# An antibody Fv against a helical face of pseudouridine synthase

The target was a gammaproteobacterial pseudouridine synthase, or possibly one domain of it. The site lay mainly along its N-terminal helix and part of a second helix. Nothing here was measured: structures and outcomes alike are predictions.

Target sequence: MSDDSRQVHRVADSLLNIEIELRRLELWQEDRPAPEAFQSTQPFCIDTMTFPQWLQFVFLERMAMMVEAGEPLPSISGIAPMVEEHFRGLPQSGRQLQAALEEMDRLLTGEGQ

Starting Fv: VH: EVQLVESGGGLVQPGGSLRLSCAASGFTFSDYVMHWVRQAPGKGLEWVASIYPYDGDAYYADSVKGRFTISADTSKNTAYLQMNSLRAEDTAVYYCARGRIFSIAYWGQGTLVTVSS VL: DIQMTQSPSSLSASVGDRVTITCRASQRNLSILGLAWYQQKPGKAPKLLIYSASKLESGVPSRFSGSRSGTDFTLTISSLQPEDFATYYCQQRQQNAAFTFGQGTKVEIK

Here is the predicted structure of the unmutated complex.
Amino acid sequence: MSDDSRQVHRVADSLLNIEIELRRLELWQEDRPAPEAFQSTQPFCIDTMTFPQWLQFVFLERMAMMVEAGEPLPSISGIAPMVEEHFRGLPQSGRQLQAALEEMDRLLTGEGQ
Amino acid sequence: EVQLVESGGGLVQPGGSLRLSCAASGFTFSDYVMHWVRQAPGKGLEWVASIYPYDGDAYYADSVKGRFTISADTSKNTAYLQMNSLRAEDTAVYYCARGRIFSIAYWGQGTLVTVSS
Amino acid sequence: DIQMTQSPSSLSASVGDRVTITCRASQRNLSILGLAWYQQKPGKAPKLLIYSASKLESGVPSRFSGSRSGTDFTLTISSLQPEDFATYYCQQRQQNAAFTFGQGTKVEIK
Repeated sequence: MSDDSRQVHRVADSLLNIEIELRRLELWQEDRPAPEAFQSTQPFCIDTMTFPQWLQFVFLERMAMMVEAGEPLPSISGIAPMVEEHFRGLPQSGRQLQAALEEMDRLLTGEGQ
Repeated sequence: EVQLVESGGGLVQPGGSLRLSCAASGFTFSDYVMHWVRQAPGKGLEWVASIYPYDGDAYYADSVKGRFTISADTSKNTAYLQMNSLRAEDTAVYYCARGRIFSIAYWGQGTLVTVSS
Repeated sequence: DIQMTQSPSSLSASVGDRVTITCRASQRNLSILGLAWYQQKPGKAPKLLIYSASKLESGVPSRFSGSRSGTDFTLTISSLQPEDFATYYCQQRQQNAAFTFGQGTKVEIK
């Protein structure tokens, strides 16, 4: 029973958690990246955005739209390691954000397939 | 066309029990969170309970925990609210609702529950 | 639980006025995705107006808009119409699927 609709509200809870953690860490920004930043062909827009910007302006926006529209959720993974790399060597802890993204990675890789 | 029809409201004495039903049609029932929201006469909206029908996970407001049970029968496209140990403050119109994911888009007409001796 | 406090509790305004209703959350770090506004007319079920803080539900007139600044969420009616006489509620969804409604704001047309 790996039905995308079965997992959608858990994905919604995780999206809320990710936004809350970005705001708590003061990584949520008011200004949107320039339109050119969204033209990246690289994973996570790594050449045009910081990872927190990608989470806010690409991942959260796209997932919220798909979730609200009832569209099939993507199979994607590797989001949580990107957070771990972002905080490597910084004094600020990203552990709660990383935990939220580990949950998201589990949900989007079809846990229980 | 999405339709939600509540039934089972009525007059009940304090300490009594009542079961509300919400018959749903026009959508794939197991795909959506179902809610009960109540409104006491002349008062505001109060969320009561939610259920995720595909796995039966249920959530309750603190004011009703231990007394109310939300359930769903996916074979009948029906959500239920079992209300036990009823109190005067449970008097309200009870709405069945289907969520959007982050909000509540479709509401039934409501059914009145009156708890009075 | 997160509490949502609406202000004002009631207001009177004339047709054509700009009306602003504010909903304040008890906690600073709330998601905009879980924020919605509802209209309720006497004897009727609530109707969703705004979801995700600022997105208009299908069929809702464009004179309604929503925004956020910090812990303050705002519903604005840019030009009040006679059919906008109603009570308005904000709502927040939390990560545990719990919903909290504001106390309501009654809008009366002068």

Numbering is sequential along each chain, and residues given without an antibody chain or loop belong to the target. The site had a hydrophobic patch (Val8, Ala12, Leu16, Ala64, Val67) bordered by charges (Arg10, Asp13, Glu19, Arg23, Arg24, Glu68). Each variant was built on the incumbent, the best design so far, and compared with it.

## The Leu16 patch and its polar border

Light-chain Leu33Trp/Gln95Tyr replaced a CDR-L1 leucine lying against Leu16 and Ala64, and a CDR-L3 glutamine against Asn17. In the incumbent, the pair seemed inconsequential for predicted binding. The tryptophan traded Leu16 for Leu60 and the tyrosine added Asp13, but light-chain Ile32 lost its backbone hydrogen bond to Glu19. Gains and losses may have cancelled.

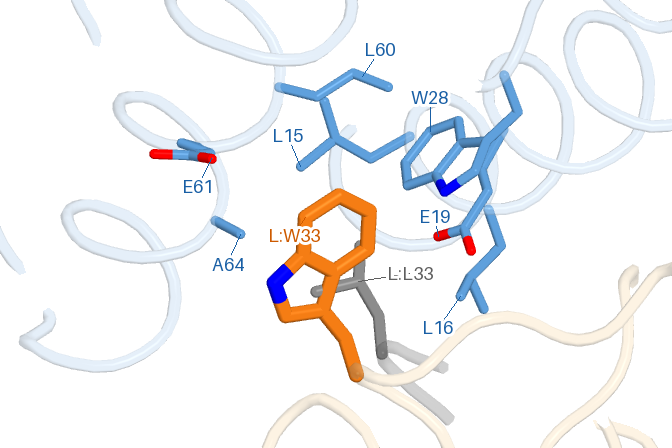
Light-chain Leu33Trp, old side chain gray and new orange, with target Leu16, Leu60 and Ala64 in blue. Dashes in these pictures mark polar contacts in a single prediction; a bond that most other predictions lack is treated as absent in the text.

Consider heavy-chain Tyr52His/Arg100Leu. The CDR-H2 tyrosine had rested on His9, and the CDR-H3 arginine had formed a salt bridge with Glu68. Predicted affinity was greatly lowered. The complex could not be modelled reliably, so losing the charge pair and shrinking the ring both remained plausible causes.

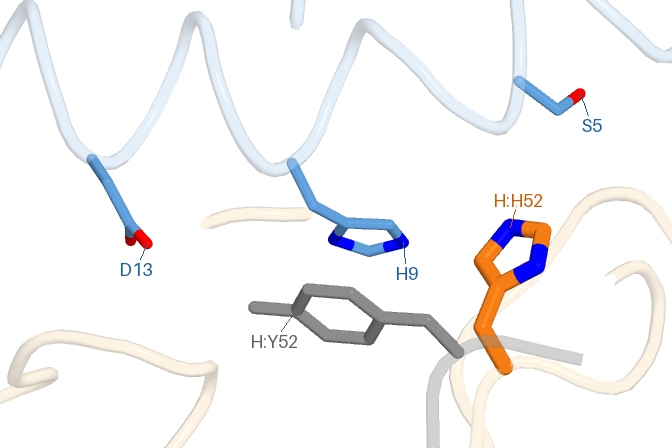
Heavy-chain Tyr52His with target Ser5, His9 and Asp13.

Light-chain Ser31Leu/Gln94Tyr changed a serine that touched Leu16 and hydrogen-bonded to Glu19, and a glutamine that grazed Asp13 and Leu16. The prediction was a probable impairment. The leucine met Glu19 and Trp28 without the hydrogen bond, the tyrosine only brushed Leu16, and the Fv shifted. This spot may suit a small hydroxyl better than a bulky hydrocarbon.

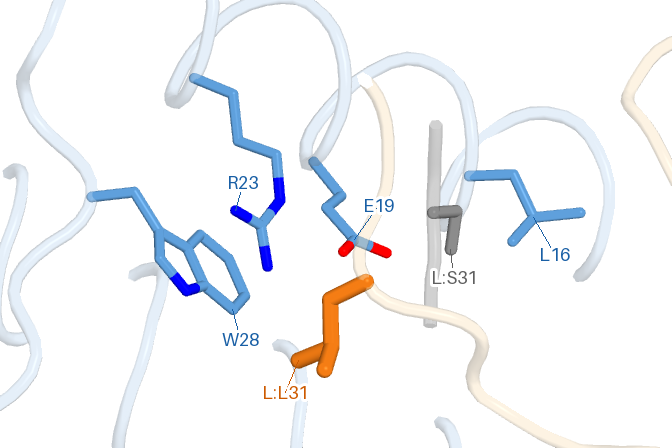
Light-chain Ser31Leu with target Leu16, Glu19 and Trp28.

Light-chain Ser31Met/Arg93His altered the same serine and the CDR-L3 arginine paired with Asp13. Modelled association was disfavored relative to the incumbent. No dependable binding geometry emerged, though either the lost hydroxyl or the lost charge could have contributed.

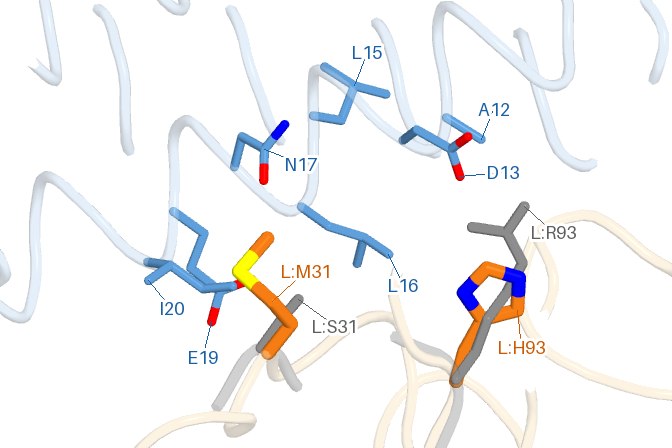
Light-chain Ser31Met/Arg93His, laid onto the earlier design's pose, with target Asp13, Leu16 and Glu19.

## CDR-L1 at Glu19 and Arg23, and the CDR3 loops

In light-chain Leu30Gly/Ile32Asp, the original leucine had skimmed Glu19, Ile20 and Arg23, while the isoleucine bonded to Glu19 through its backbone. The changes seemed to leave predicted binding where it was. The aspartate kept that bond and formed a salt bridge with Arg23, but sat near the like charge of Glu19. That repulsion, or the glycine's flexibility, may have offset the bridge.

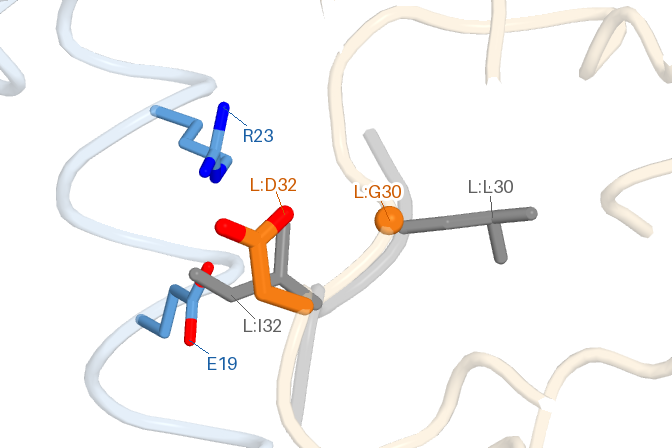
Light-chain Ile32Asp and Leu30Gly with target Glu19 and Arg23.

Take light-chain Ile32Asp/Tyr51Asn, which changed that isoleucine alongside a framework tyrosine with no steady target contact. Predicted affinity was raised, and this became the incumbent. The aspartate again bridged to Arg23, while the asparagine made no lasting contact. Either retaining light-chain Leu30 let the bridge pay off, or the asparagine helped indirectly.

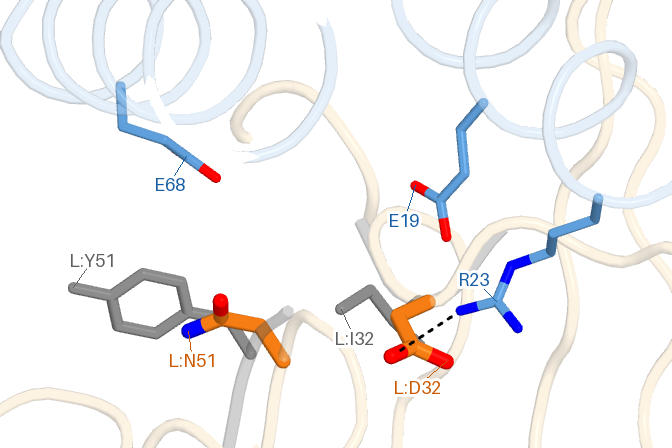
Light-chain Ile32Asp and Tyr51Asn with target Glu19, Arg23 and Glu68.

Heavy-chain Gly99Ser/Ile101Leu came with light-chain Asn29Tyr. The glycine had been clear of the target, the isoleucine against Val8 and Val67, and the asparagine against Arg23 and Arg24. Computed effect: a probable wash. The serine grazed His9, the leucine added Ala12 and Glu68, and the tyrosine kept both arginines. Similar chemistry on much the same surfaces apparently changed little.

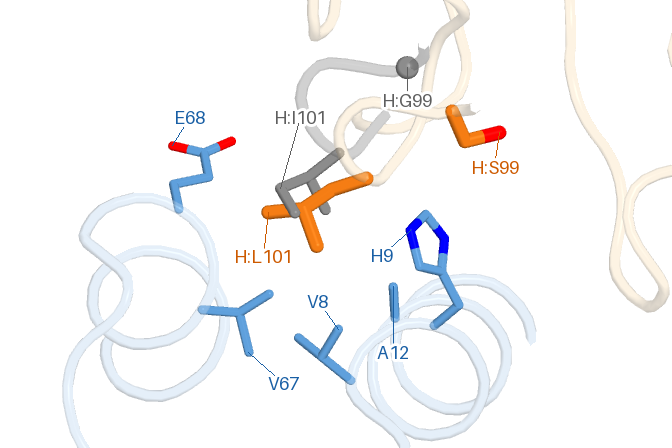
Heavy-chain Ile101Leu and Gly99Ser with target Val8, His9, Ala12, Val67 and Glu68.

Light-chain Leu30Met/Asn96Arg replaced a leucine whose backbone bonded to Arg23 and an asparagine just touching Asp13. Modelled association was favored over the incumbent, and both changes were carried forward. The methionine preserved its backbone bond, the arginine gained a backbone hydrogen bond with Asp13, and heavy-chain Tyr59 bonded to Arg10. A cation near Asp13 made chemical sense, although its share was not isolated.

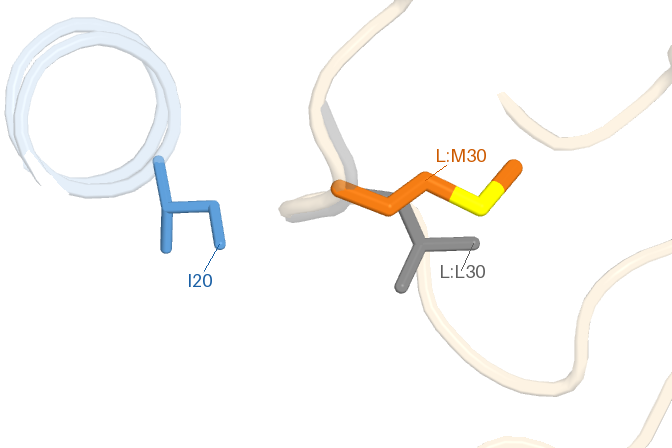
Light-chain Leu30Met with target Ile20.

## The hydrophobic patch and the ends of the site

Heavy-chain Phe102Pro was combined with light-chain Asp32Ser. The phenylalanine had spanned Ala12, Leu16, Val67 and Glu68, and the aspartate had paired with Arg23. The combination appeared strongly unfavorable to predicted binding. The proline made no steady contact, the serine only hydrogen-bonded to Arg23, and heavy-chain Arg100 lost its bridge to Glu68. Uncovering the hydrophobic patch was probably a major cost.

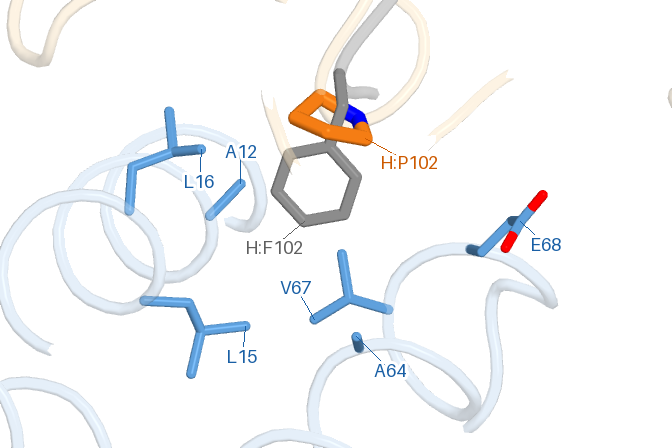
Heavy-chain Phe102Pro with target Ala12, Leu16, Val67 and Glu68.

Consider heavy-chain Ser30Leu with light-chain Asn29Asp/Ala98Pro. Of the old residues, only the asparagine had steady contacts, with Arg23 and Arg24. Predicted affinity rose, and all three changes entered the incumbent. Heavy-chain Leu30 and Asp31 made backbone hydrogen bonds with Ser5, although heavy-chain Asp57 lost its bridge to Arg10. The new aspartate lay against both arginines, plausibly complementing their charge without a salt bridge. The proline stayed off the target and may have stiffened CDR-L3.

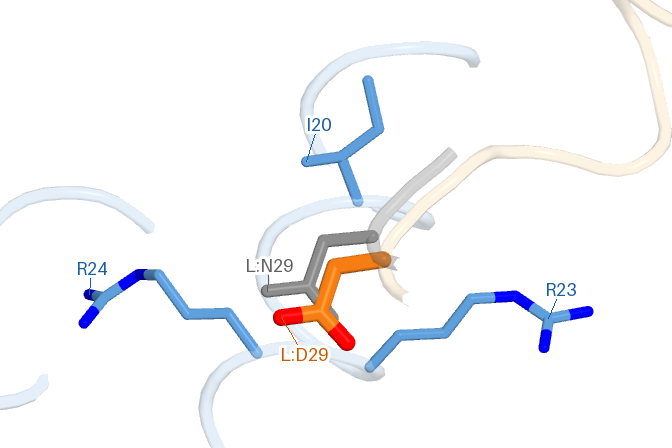
Light-chain Asn29Asp with target Ile20, Arg23 and Arg24.

Heavy-chain Ile101Lys with light-chain Asp29Tyr replaced an isoleucine then against Val67 and Glu68, and the aspartate beside Arg23 and Arg24. The prediction was a probable impairment, and a large one. The lysine lay on Val8 and Val67 without pairing with Glu68, while the tyrosine kept both arginines and bonded to Glu26. Since that tyrosine had been tolerated earlier, a charge on hydrophobic surface was the likelier problem, though losing the aspartate may also have mattered.

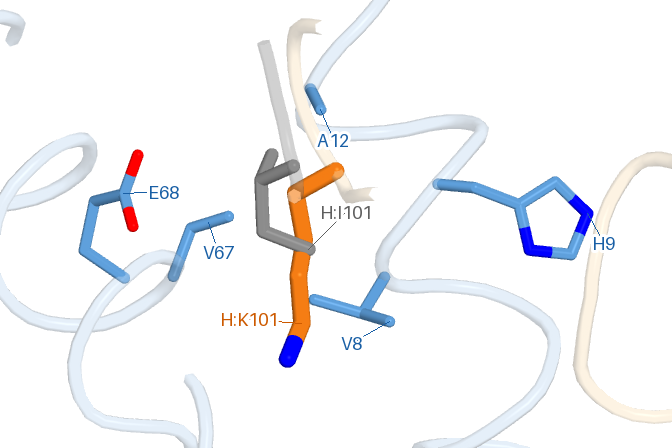
Heavy-chain Ile101Lys with target Val8, Val67 and Glu68.

In light-chain Leu33Trp/Arg93Ile, the outgoing leucine had touched Leu15 and Ala64, and the arginine had by then settled against Leu16. Modelled association was heavily disfavored. The tryptophan again reached Leu60 and Ala64, the isoleucine lost touch with the target, and light-chain Ser31 left Leu16. The tryptophan's earlier neutral showing pointed toward the arginine's removal, but the background had changed.

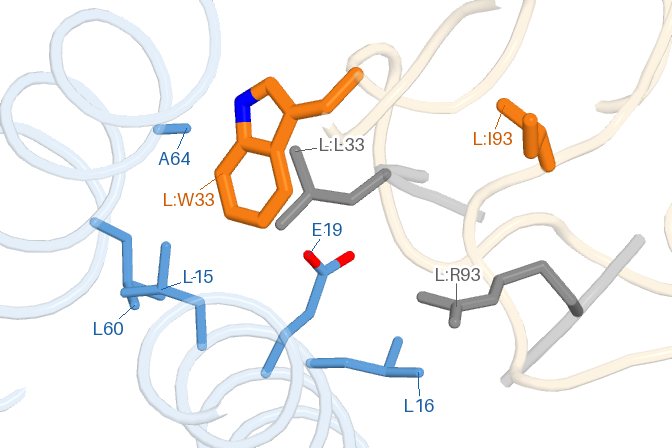
Light-chain Leu33Trp and Arg93Ile with target Leu15, Leu16, Leu60 and Ala64.

## Around Asp13 and Arg23

Heavy-chain Leu30Ile came with light-chain Arg96Ile. The leucine's backbone had bonded to Ser5, and the arginine, though close to Arg10, had by then formed a salt bridge with Asp13. The pair seemed very unfavorable to predicted binding. The heavy-chain isoleucine lost Ser5, and the light-chain one merely rested on Asp13. Light-chain Arg93 took over the bridge, which apparently did not make up for the losses.

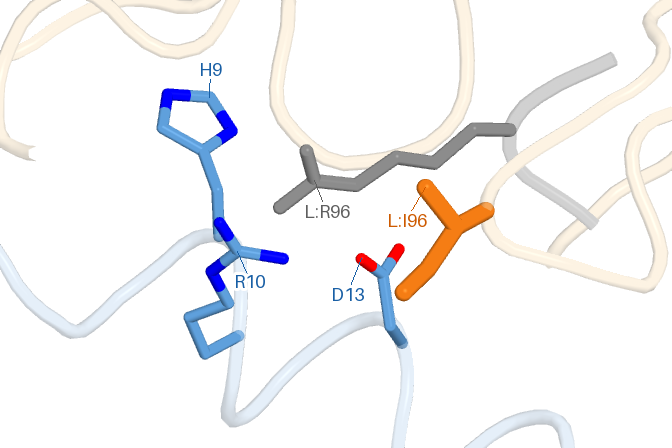
Light-chain Arg96Ile with target His9, Arg10 and Asp13.

Take light-chain Met30Gly/Asn51Tyr/Arg96Ala. The methionine's backbone had bonded to Arg23, the asparagine had come to hydrogen-bond with Glu68, and the arginine had bridged to Asp13. Predicted affinity was lowered. The glycine and alanine made only glancing contacts, and the tyrosine lay against Glu68 without bonding. These polar losses presumably outweighed the restored bridge from heavy-chain Asp57 to Arg10.

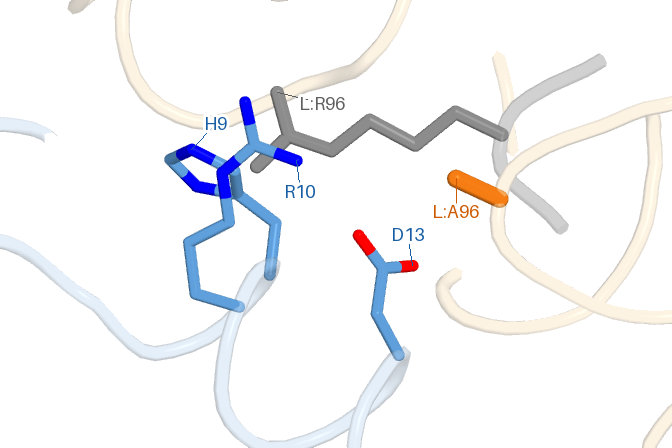
Light-chain Arg96Ala with target His9, Arg10 and Asp13.

Light-chain Met30Gly/Asp32Thr changed two residues holding Arg23, by backbone bond and salt bridge respectively. Computed effect: a probable impairment. The glycine lost the backbone bond, while the threonine hydrogen-bonded to Glu19 and Arg23. Relieving the repulsion from Glu19 apparently could not repay a looser hold on Arg23.

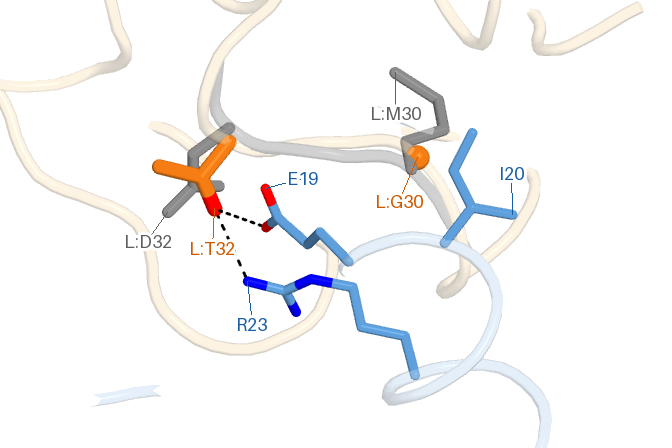
Light-chain Asp32Thr and Met30Gly with target Glu19, Ile20 and Arg23.

Light-chain Asp32Thr/Arg96Leu replaced the salt-bridge partners of Arg23 and Asp13. Modelled association was strongly disfavored relative to the incumbent. The threonine bonded as before, and the leucine touched His9 and made a backbone hydrogen bond with Asp13. Neutral contacts were probably poor substitutes for the charge pairs.

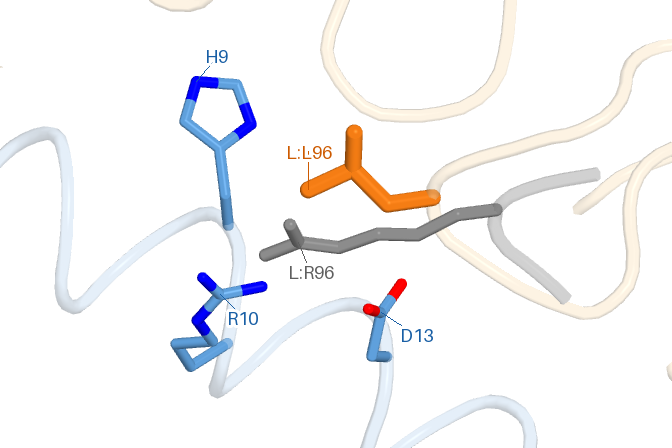
Light-chain Arg96Leu with target His9, Arg10 and Asp13.

## The resulting interface

The best design carried heavy-chain Ser30Leu and light-chain Asn29Asp/Leu30Met/Ile32Asp/Tyr51Asn/Asn96Arg/Ala98Pro. It was predicted to bind far better than the start, with a confidently modelled interface.

Final Fv: VH: EVQLVESGGGLVQPGGSLRLSCAASGFTFLDYVMHWVRQAPGKGLEWVASIYPYDGDAYYADSVKGRFTISADTSKNTAYLQMNSLRAEDTAVYYCARGRIFSIAYWGQGTLVTVSS VL: DIQMTQSPSSLSASVGDRVTITCRASQRDMSDLGLAWYQQKPGKAPKLLINSASKLESGVPSRFSGSRSGTDFTLTISSLQPEDFATYYCQQRQQRAPFTFGQGTKVEIK

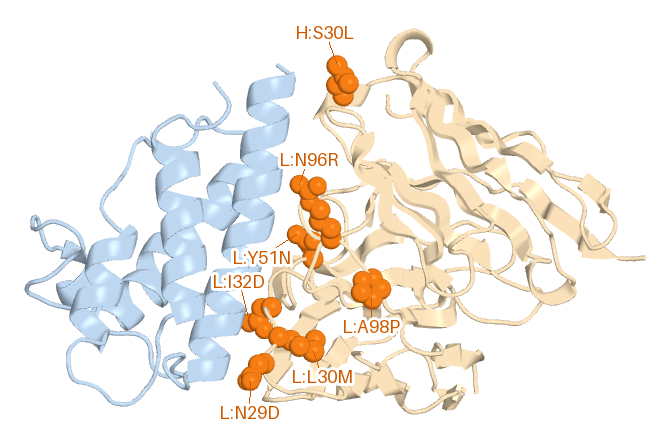
The whole final complex, target pale blue and binder pale orange, with side chains that differ from the start as orange spheres.

Because changes always came in groups, preferences at single positions are inferences. The predictions favored a hydrophobic center: aromatic heavy-chain Phe102 over Ala12, Leu16 and Val67, isoleucine or leucine at heavy-chain 101, and light-chain Leu33 by Ala64, where tryptophan showed no benefit.

Around that center they favored complementary charges, with heavy-chain Arg100 at Glu68, light-chain Arg96 at Asp13, and light-chain Asp32 and Asp29 toward Arg23 and Arg24. They also favored keeping small, polar light-chain Ser31 at Glu19, the long light-chain Arg93 by Leu16, heavy-chain Tyr52 on His9, and the backbone bonds to Ser5 and Arg23.

The things to avoid, on these predictions, were lysine or proline over the hydrophobic patch, bulk at light-chain 31, glycine at light-chain 30, and neutral replacements for the salt-bridging residues.